An aspartate held by two salt bridges from the antibody marked the site on the target, a DUF2188 domain-containing protein from Comamonadaceae. The binder was an antibody Fv. Nothing was measured: all structures and outcomes described here were computed predictions.

Target sequence: MITKPSWTQETLEQTPWAKEFKKEAPVSYATAIRYALEDRLEVIIEHTTETGEPQWVVRVLDDPSFWMDAVPTKAAAVQLSREMGWKIV

Starting Fv: VH: QVQLQQSGPRLVRPSQTLSLTCAISGDSSSSSEYLLSWIRQSPSRGLEWLGRTLWYDGSSNKYAVSVESRITVNPDTSRNQFTLQLNSVTPEDTALYYCARIDVSTDSGKYFEYWGQGTLVTVSS VL: QSALTQPASVSGSPGQSITISCTGTSSDIGYTDSVHWYQQHPDKAPKVLLYEVSKRPSGVSSRFSGSKSGNTASLTISGLQAEDQADYHCQSYDPRAGLVFGGGTKLTVL

Predicted structure:
């Protein structure tokens, strides 16, 4: 049987991703946690230069205005999504 | 330019299955991923999203709670189309049905950019 | 029983400004900037007018603007014209319910 991470809010908030998100975007933190607690969050990974530097963003598939993270490489975006249990589309 | 062309019956009896098809043409992109949805419209409920599938990944479906026990949306990439099946229909399923598409791979606009022409389906005995 | 509440109708005279409201909850409009507006003329499919609250696709007049505050989004049409007579639908996203629409607003240009 293959399973995804079973997050609670407490365990999710202890991840490196959640700690960094809270530090960098405290206003959006509650929304990010709510998304990450969804059973099988679906994400898209896109390259962008919107921030003035090339980055790879992890967007919520059905709410793409929301970024779960922005990272320097596609490989890092893919790794994060796999570690968090997000389905990459 | 992308066009969505709908087909399917306009009259369905109660308890039967409503089946509609949406054919996609004018898209020369071979690597784009997009969300394919069915949306219906009635005077009493306005626009109502029913569900969606991903074009090349039919295992990624999401359906509205109101119809999730009765609905199936399937891509048919070999025919460049996708289908709606809504089981056990009642007169409350009478509506104008649209297929619609969101292009996932663009930076802009995660909205329904392309719509079919609409199919008015009446469920009546 | 639409998830988002819009007035059933609004009216205005040419040249005036009108505003159409779309009220949801903290689970949709108050939760996300994925708030879109569609214009629908009779016997036509909806066409996107604004996306992500206030952004205009290419080809949409700057007479159309959008905003939100709390759980309410607003579409404003300035310099009202006869061809603006149509139905207007708001759309948002709820993580549990999925994509949600308002009940629609019929705009009459007098």
């Amino acid at each position: 049987m293959i399973t995804k991470p079973s997050w609670t809010q407490e365990t999710l908030e202890q991840t490196p991703w959640a700690k960094e998100f809270k530090k960098e975007a405290p206003v959006s933190y509650a929304t990010a946690i709510r998304y990450a607690l969804e059973d099988r969050l679906e994400v898209i990974i896109e390259h962008t230069t919107e921030t003035g530097e090339p980055q790879w963003v992890v967007r919520v598939l059905d709410d793409p205005s929301f970024w779960m993270d922005a990272v320097p490489t596609k490989a890092a975006a893919v790794q994060l999504s796999r570690e968090m249990g997000w389905k990459i589309v | 330019q992308v066009q969505l062309q709908q087909s399917g019956p306009r009259l369905v009896r109660p308890s039967q299955t409503l089946s509609l098809t949406c054919a996609i043409s004018g898209d020369s992109s071979s690597s784009s991923e997009y969300l394919l949805s069915w949306i219906r419209q009635s005077p009493s409920r306005g626009l109502e999203w029913l569900g969606r599938t991903l074009w090349y990944d039919g295992s990624s479906n999401k359906y509205a709670v109101s119809v999730e026990s009765r609905i199936t949306v399937n891509p048919d990439t070999s025919r460049n189309q996708f289908t709606l099946q809504l089981n056990s229909v009642t007169p409350e399923d009478t509506a104008l049905y649209y297929c619609a598409r969101i292009d996932v791979s663009t930076d802009s606009g995660k909205y329904f950019e392309y719509w079919g022409q609409g199919t008015l389906v009446t469920v009546s005995s | 029983q639409s998830a988002l509440t819009q007035p059933a109708s609004v009216s205005g005279s040419p040249g005036q400004s009108i505003t159409i409201s779309c009220t949801g909850t903290s689970s949709d409009i108050g939760y996300t900037d994925s708030v879109h507006w569609y214009q629908q003329h009779p016997d036509k499919a909806p066409k996107v007018l604004l996306y992500e609250v206030s952004k205009r696709p290419s080809g949409v007049s700057s007479r159309f603007s959008g905003s939100k505050s709390g759980n309410t989004a607003s579409l404003t049409i300035s310099g009202l014209q006869a061809e603006d007579q149509a139905d207007y639908h708001c759309q948002s996203y709820d993580p549990r319910a999925g994509l949600v629409f308002g009940g629609g607003t019929k705009l009459t240009v007098l």

Numbering is sequential along each chain. Binder residues carry the prefix VH or VL, and all others belong to the target. The aspartate, Asp62, paired with VH Arg52 and VH Lys62 and lay in a loop running from Leu61 to Ser65. VL also reached a helical patch at Thr31, Arg34 and Tyr35. Each candidate was built on and compared with the best design so far, called the template.

VH R52W, in CDR-H2, appeared highly unfavorable to predicted binding. The arginine had bridged Glu42 and Asp62, and a neutral tryptophan cannot balance either charge. That loss was the likely cause, although the candidate could not be placed reliably on the target.

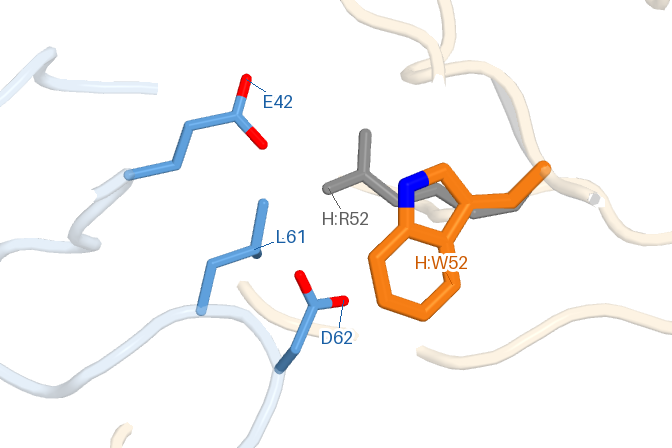
VH R52W laid onto the template pose near Glu42, Leu61 and Asp62, with the old side chain gray, the new one orange and target residues blue. Only one of the repeated predictions is pictured each time, with dashes for its possible hydrogen bonds; the description keeps to bonds found in a majority of the models.

For VH L35E + VH K110T, predicted affinity showed a large decline. VH Leu35 in CDR-H1 had rested against Leu61, while VH Lys110 in CDR-H3 had paired with Glu46 and touched Pro64, close to the like-charged Arg59. No dependable pose emerged. Putting a charge at a hydrophobic contact and removing a salt bridge could each have been costly.

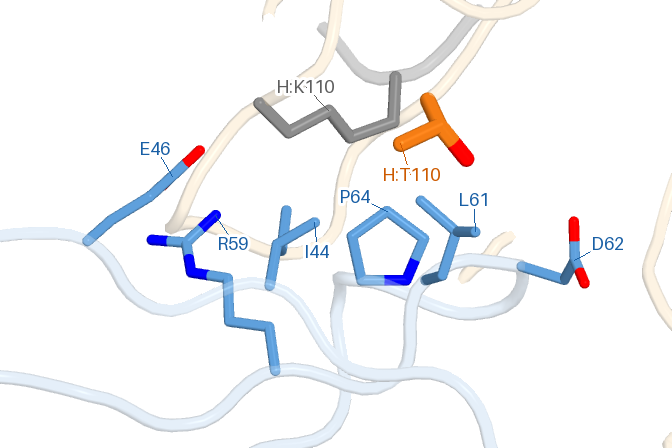
VH K110T laid onto the template pose, with Glu46, Arg59 and Pro64.

With VH L35V + VL T32E, modelled binding became far worse. The binding geometry was uncertain, but valine may have been too short to reach Leu61. In CDR-L1, glutamate also put a negative charge where VL Thr32 had hydrogen-bonded to Asp63.

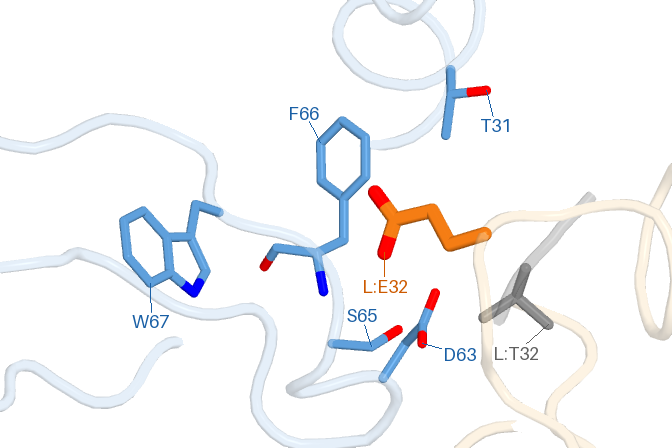
VL T32E laid onto the template pose, with Thr31, Asp63 and Ser65.

Given VL S34Y, the Fv was expected to bind less well. This CDR-L1 serine had hydrogen-bonded to Asp63 and Ser65. A tyrosine ring may not fit so near the loop, though there was no trustworthy pose to confirm this.

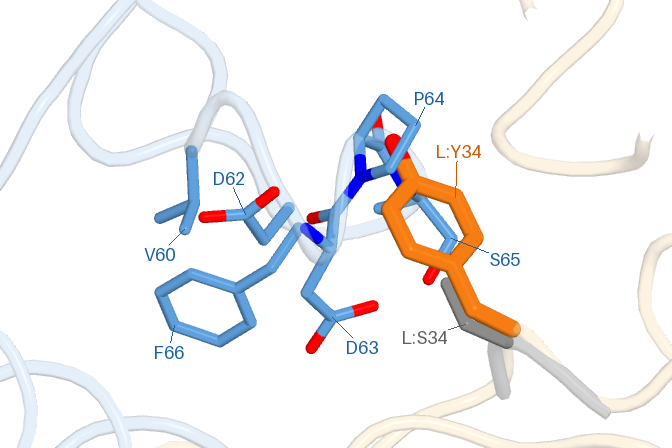
VL S34Y laid onto the template pose beside Asp63, Pro64 and Ser65.

After VL E52Y + VL Y93V, predicted affinity stayed about the same, and the template was kept. The new CDR-L2 tyrosine lay against Ser65, as the glutamate had. In CDR-L3, valine retained contact with Asp62 and Asp63 but not Tyr35. The VH Lys62 salt bridge disappeared, while the VH Ser59 backbone gained a hydrogen bond to Arg40, so gains and losses may have balanced.

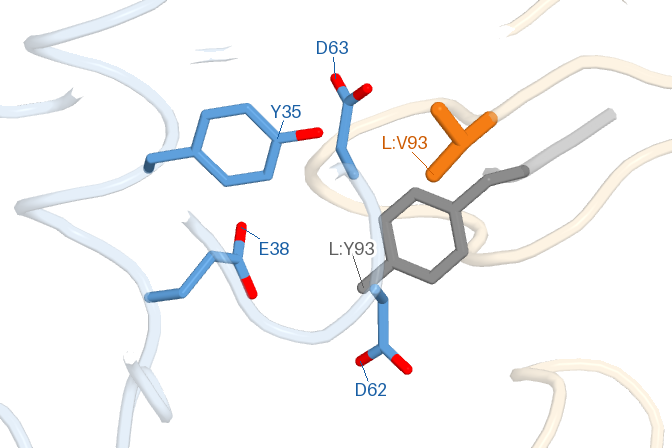
VL Y93V with Tyr35, Glu38, Asp62 and Asp63.

VH E33L + VL L99R seemed favorable to modelled binding, and this candidate became the template. VL Leu99 in CDR-L3 had only grazed Asp62, whereas arginine packed against it and formed a salt bridge. VH position 33, in CDR-H1, made no consistent contact before or after. The added ion pair was a plausible explanation, but neither replacement was tested alone, and both made the Fv more positive opposite an acidic site.

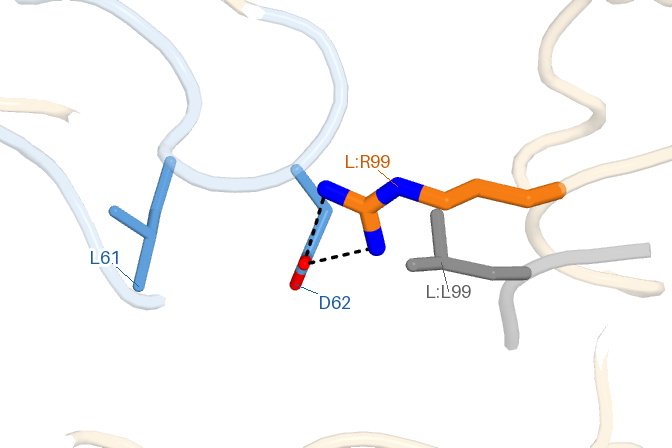
VL L99R with Leu61 and Asp62.

The affinity prediction for VL Y31F was an improvement, and the replacement was carried forward. In the template, this CDR-L1 tyrosine had contacted Thr31, Asp63 and Phe66 and hydrogen-bonded to Tyr35 and Asp63. Phenylalanine lay instead against Thr31, Arg34 and Tyr35. Removing the hydroxyl may have let the ring settle on the helix.

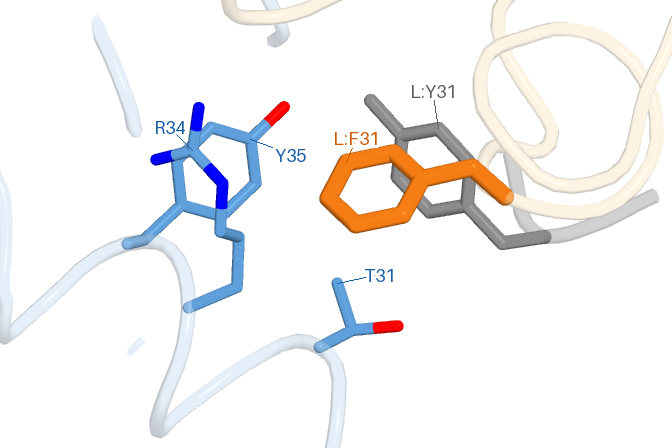
VL Y31F with Thr31, Arg34 and Tyr35, the old binder laid onto the new pose.

In the case of VL T32G, computed binding weakened sharply. Glycine lost the hydrogen bond to Asp63, and the salt bridge between VH Asp57 and Lys87 and the contact between VH Val104 and Leu61 also vanished. New backbone hydrogen bonds elsewhere evidently did not compensate, suggesting that the threonine helped seat the whole Fv.

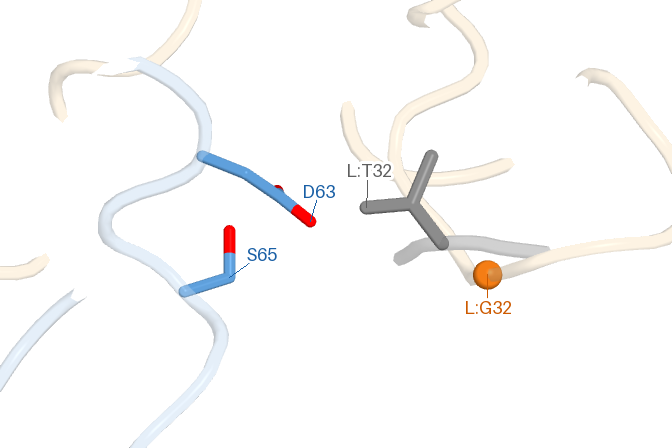
VL T32G with Asp63 and Ser65.

An Fv carrying VL T32D + VL S34K was predicted to bind far worse. Aspartate exchanged the hydrogen bond to Asp63 for a like charge beside it. Lysine kept a hydrogen bond to Ser65 but only packed against Asp63, without forming a salt bridge. Repulsion and lost hydrogen bonds probably both contributed.

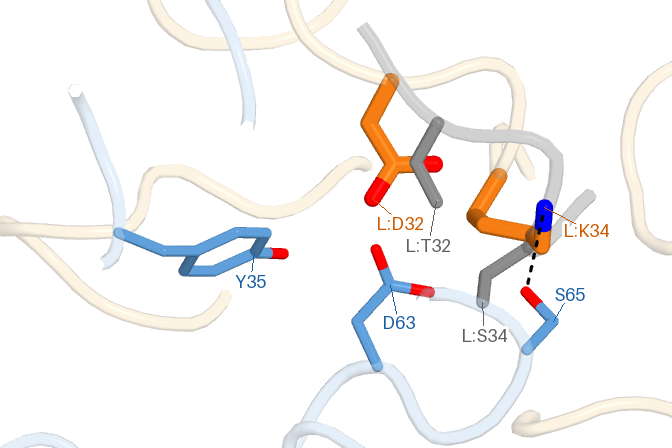
VL T32D + VL S34K with Tyr35, Asp63 and Ser65.

Following VL F31M, predicted affinity decreased. Methionine touched Thr31, Arg34 and Tyr35 just as phenylalanine had, so the contacts did not explain the difference.

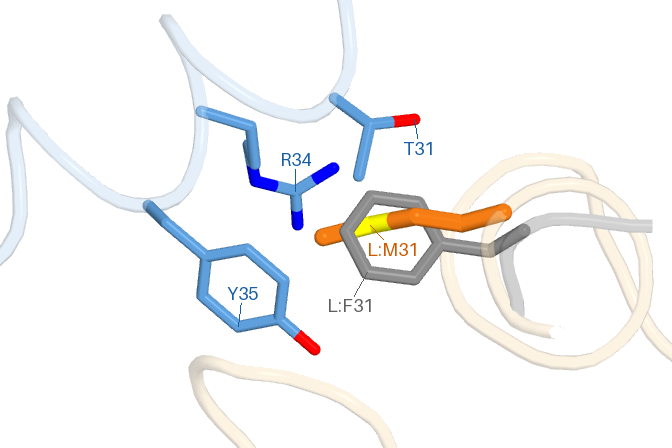
VL F31M with Thr31, Arg34 and Tyr35.

Placed in the template, VL T32V + VL Y93A appeared strongly unfavorable to computed binding. Valine resembles threonine in shape but has no hydroxyl to offer Asp63. Alanine gave up the tyrosine's packing against Tyr35, Asp62 and Asp63, and the VL Arg99 salt bridge to Asp62 was lost too. Either replacement could have loosened the hold on the loop.

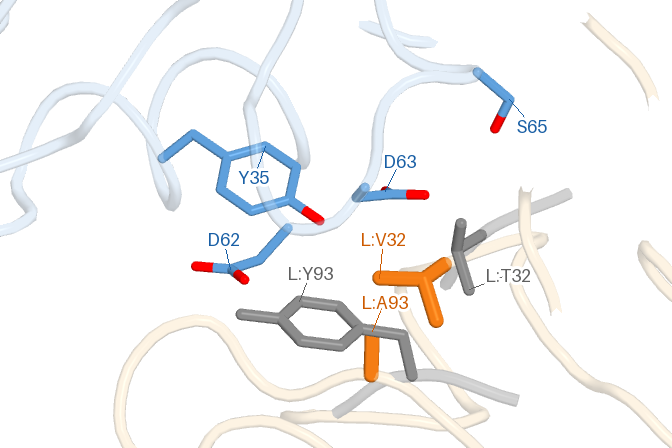
VL T32V + VL Y93A with Tyr35, Asp62, Asp63 and Ser65.

For VL R96K, predicted affinity showed no real departure from the template, which was retained. This CDR-L3 arginine had only brushed Arg34, and lysine made no lasting contact. The replacement conserved charge at a position that was then peripheral.

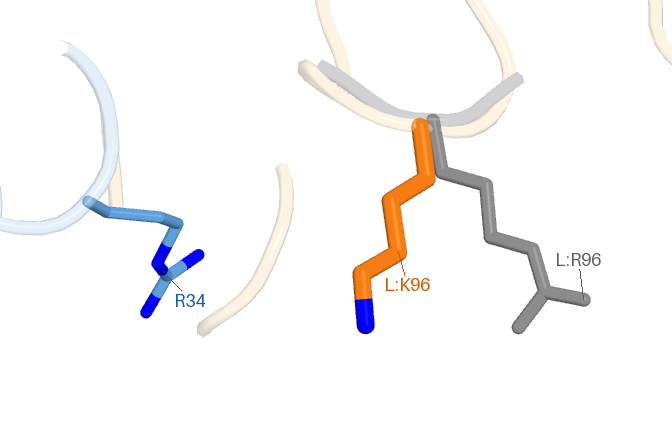
VL R96K with Arg34.

With VL Y93E, modelled binding became much worse. Packing against Tyr35, Asp62 and Asp63 dwindled to a marginal contact with Asp62. Since valine had been tolerated in an earlier pair, the likely problem was lost packing combined with a carboxylate near two aspartates, more than the missing ring itself.

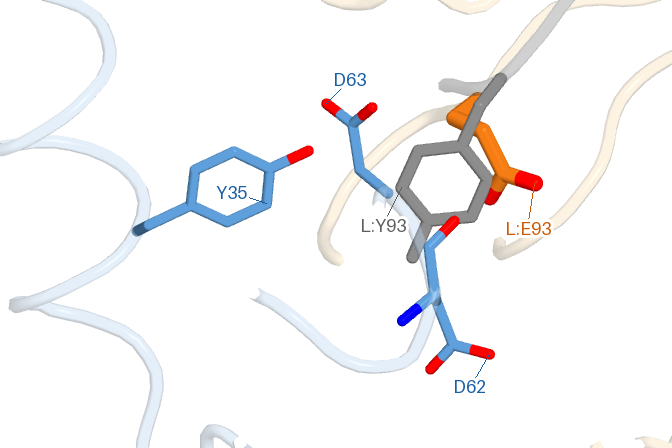
VL Y93E with Tyr35, Asp62 and Asp63.

Given VH L35Y + VH S105A, the Fv was expected to bind worse. Tyrosine still touched Leu61 and added a hydrogen bond to its backbone, but VH Val104 lost its own contact with that residue. VH position 105, in CDR-H3, scarcely reached Glu46 in either form. The larger ring may have crowded VH Val104, although its effect was not isolated.

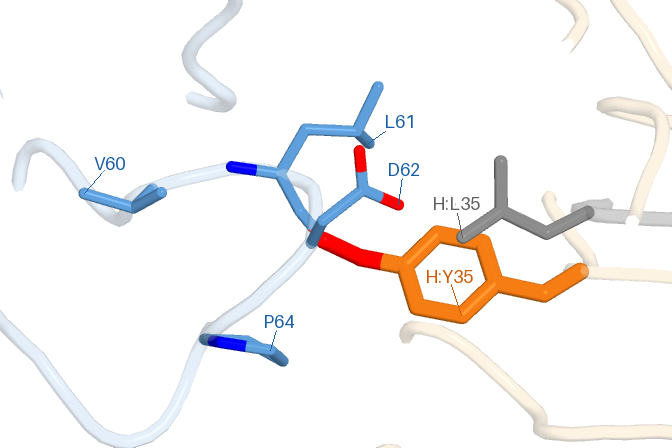
VH L35Y with Val60, Leu61, Asp62 and Pro64.

After VL F31G + VL D33S, predicted affinity increased, and both replacements entered the template. Glycine traded ring packing on the helix for a backbone hydrogen bond to Thr31, while VL position 33 remained at the edge of contact with Ser65. VL Ser26 gained hydrogen bonds to Arg34 and VH Ser59 bonded to Lys87, though VL Ser34 lost its bond to Asp63. A closer approach of CDR-L1 to the helix, or less negative charge near the acidic loop, could have accounted for the gain.

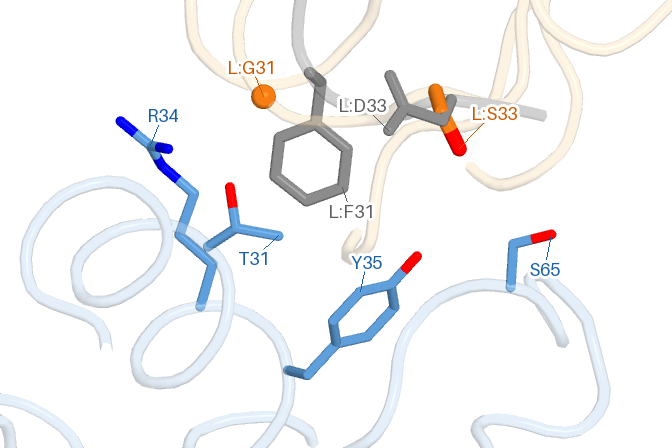
VL F31G + VL D33S with Thr31, Arg34, Tyr35 and Ser65.

VL G31N + VL R96A seemed very unfavorable to predicted binding. Asparagine lost the backbone hydrogen bond and only skimmed Val27, Thr31 and Phe66. VL Arg96 had by now come to rest against Glu38, a contact that alanine could not keep. VH Leu33 also lost the contact with Ile44 that it made in this template. The two replacements' contributions could not be separated.

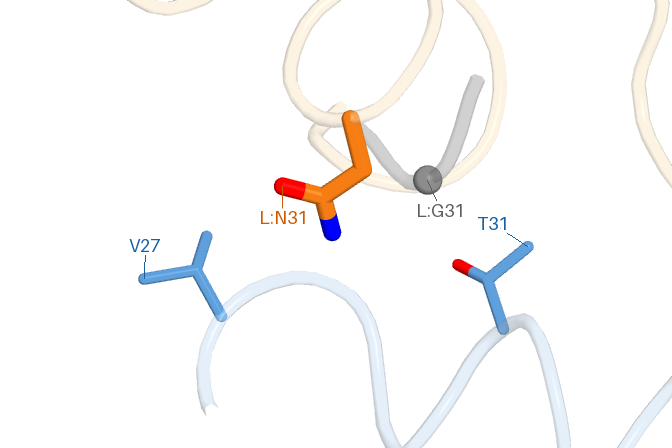
VL G31N with Val27 and Thr31.

The best design overall carried VH E33L + VL Y31G + VL D33S + VL L99R. It was predicted to bind far better than the starting Fv, and its interface was modelled with confidence.

Final Fv: VH: QVQLQQSGPRLVRPSQTLSLTCAISGDSSSSSLYLLSWIRQSPSRGLEWLGRTLWYDGSSNKYAVSVESRITVNPDTSRNQFTLQLNSVTPEDTALYYCARIDVSTDSGKYFEYWGQGTLVTVSS VL: QSALTQPASVSGSPGQSITISCTGTSSDIGGTSSVHWYQQHPDKAPKVLLYEVSKRPSGVSSRFSGSKSGNTASLTISGLQAEDQADYHCQSYDPRAGRVFGGGTKLTVL

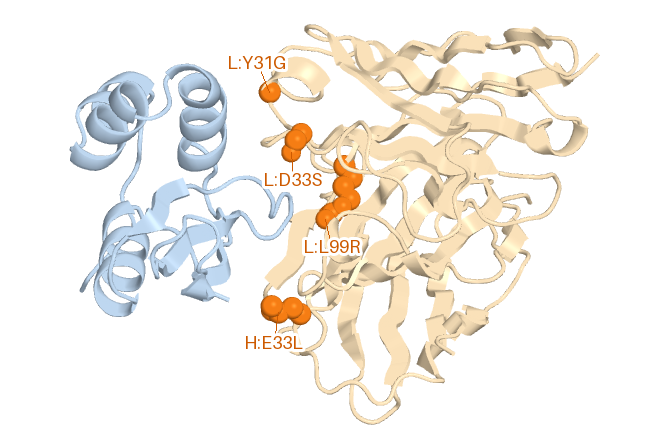
The final complex, with the target pale blue, the binder pale orange and side chains that differ from the start as orange spheres.

Taken together, the predictions favored positive charge and hydrogen-bond donors facing the acidic loop: VH Arg52 between Glu42 and Asp62, VL Arg99 on Asp62, and the hydroxyl of VL Thr32 on Asp63. Around these, they favored leucine at VH position 35 against Leu61, a small serine at VL position 34, and an uncharged side chain at VL position 93 large enough to pack against the loop. Hydrophobic VH Leu33 and VH Val104 covered Ile44 in the final model. At the helix, phenylalanine outranked tyrosine and methionine at VL position 31, but glycine paired with VL Ser33 ranked highest.

The predictions disfavored acidic residues at VL positions 32 and 93, loss of VH Arg52 or the VL Thr32 hydroxyl, and bulk at VL position 34. Every replacement of VH Leu35 also fared poorly, although each was tested alongside another change.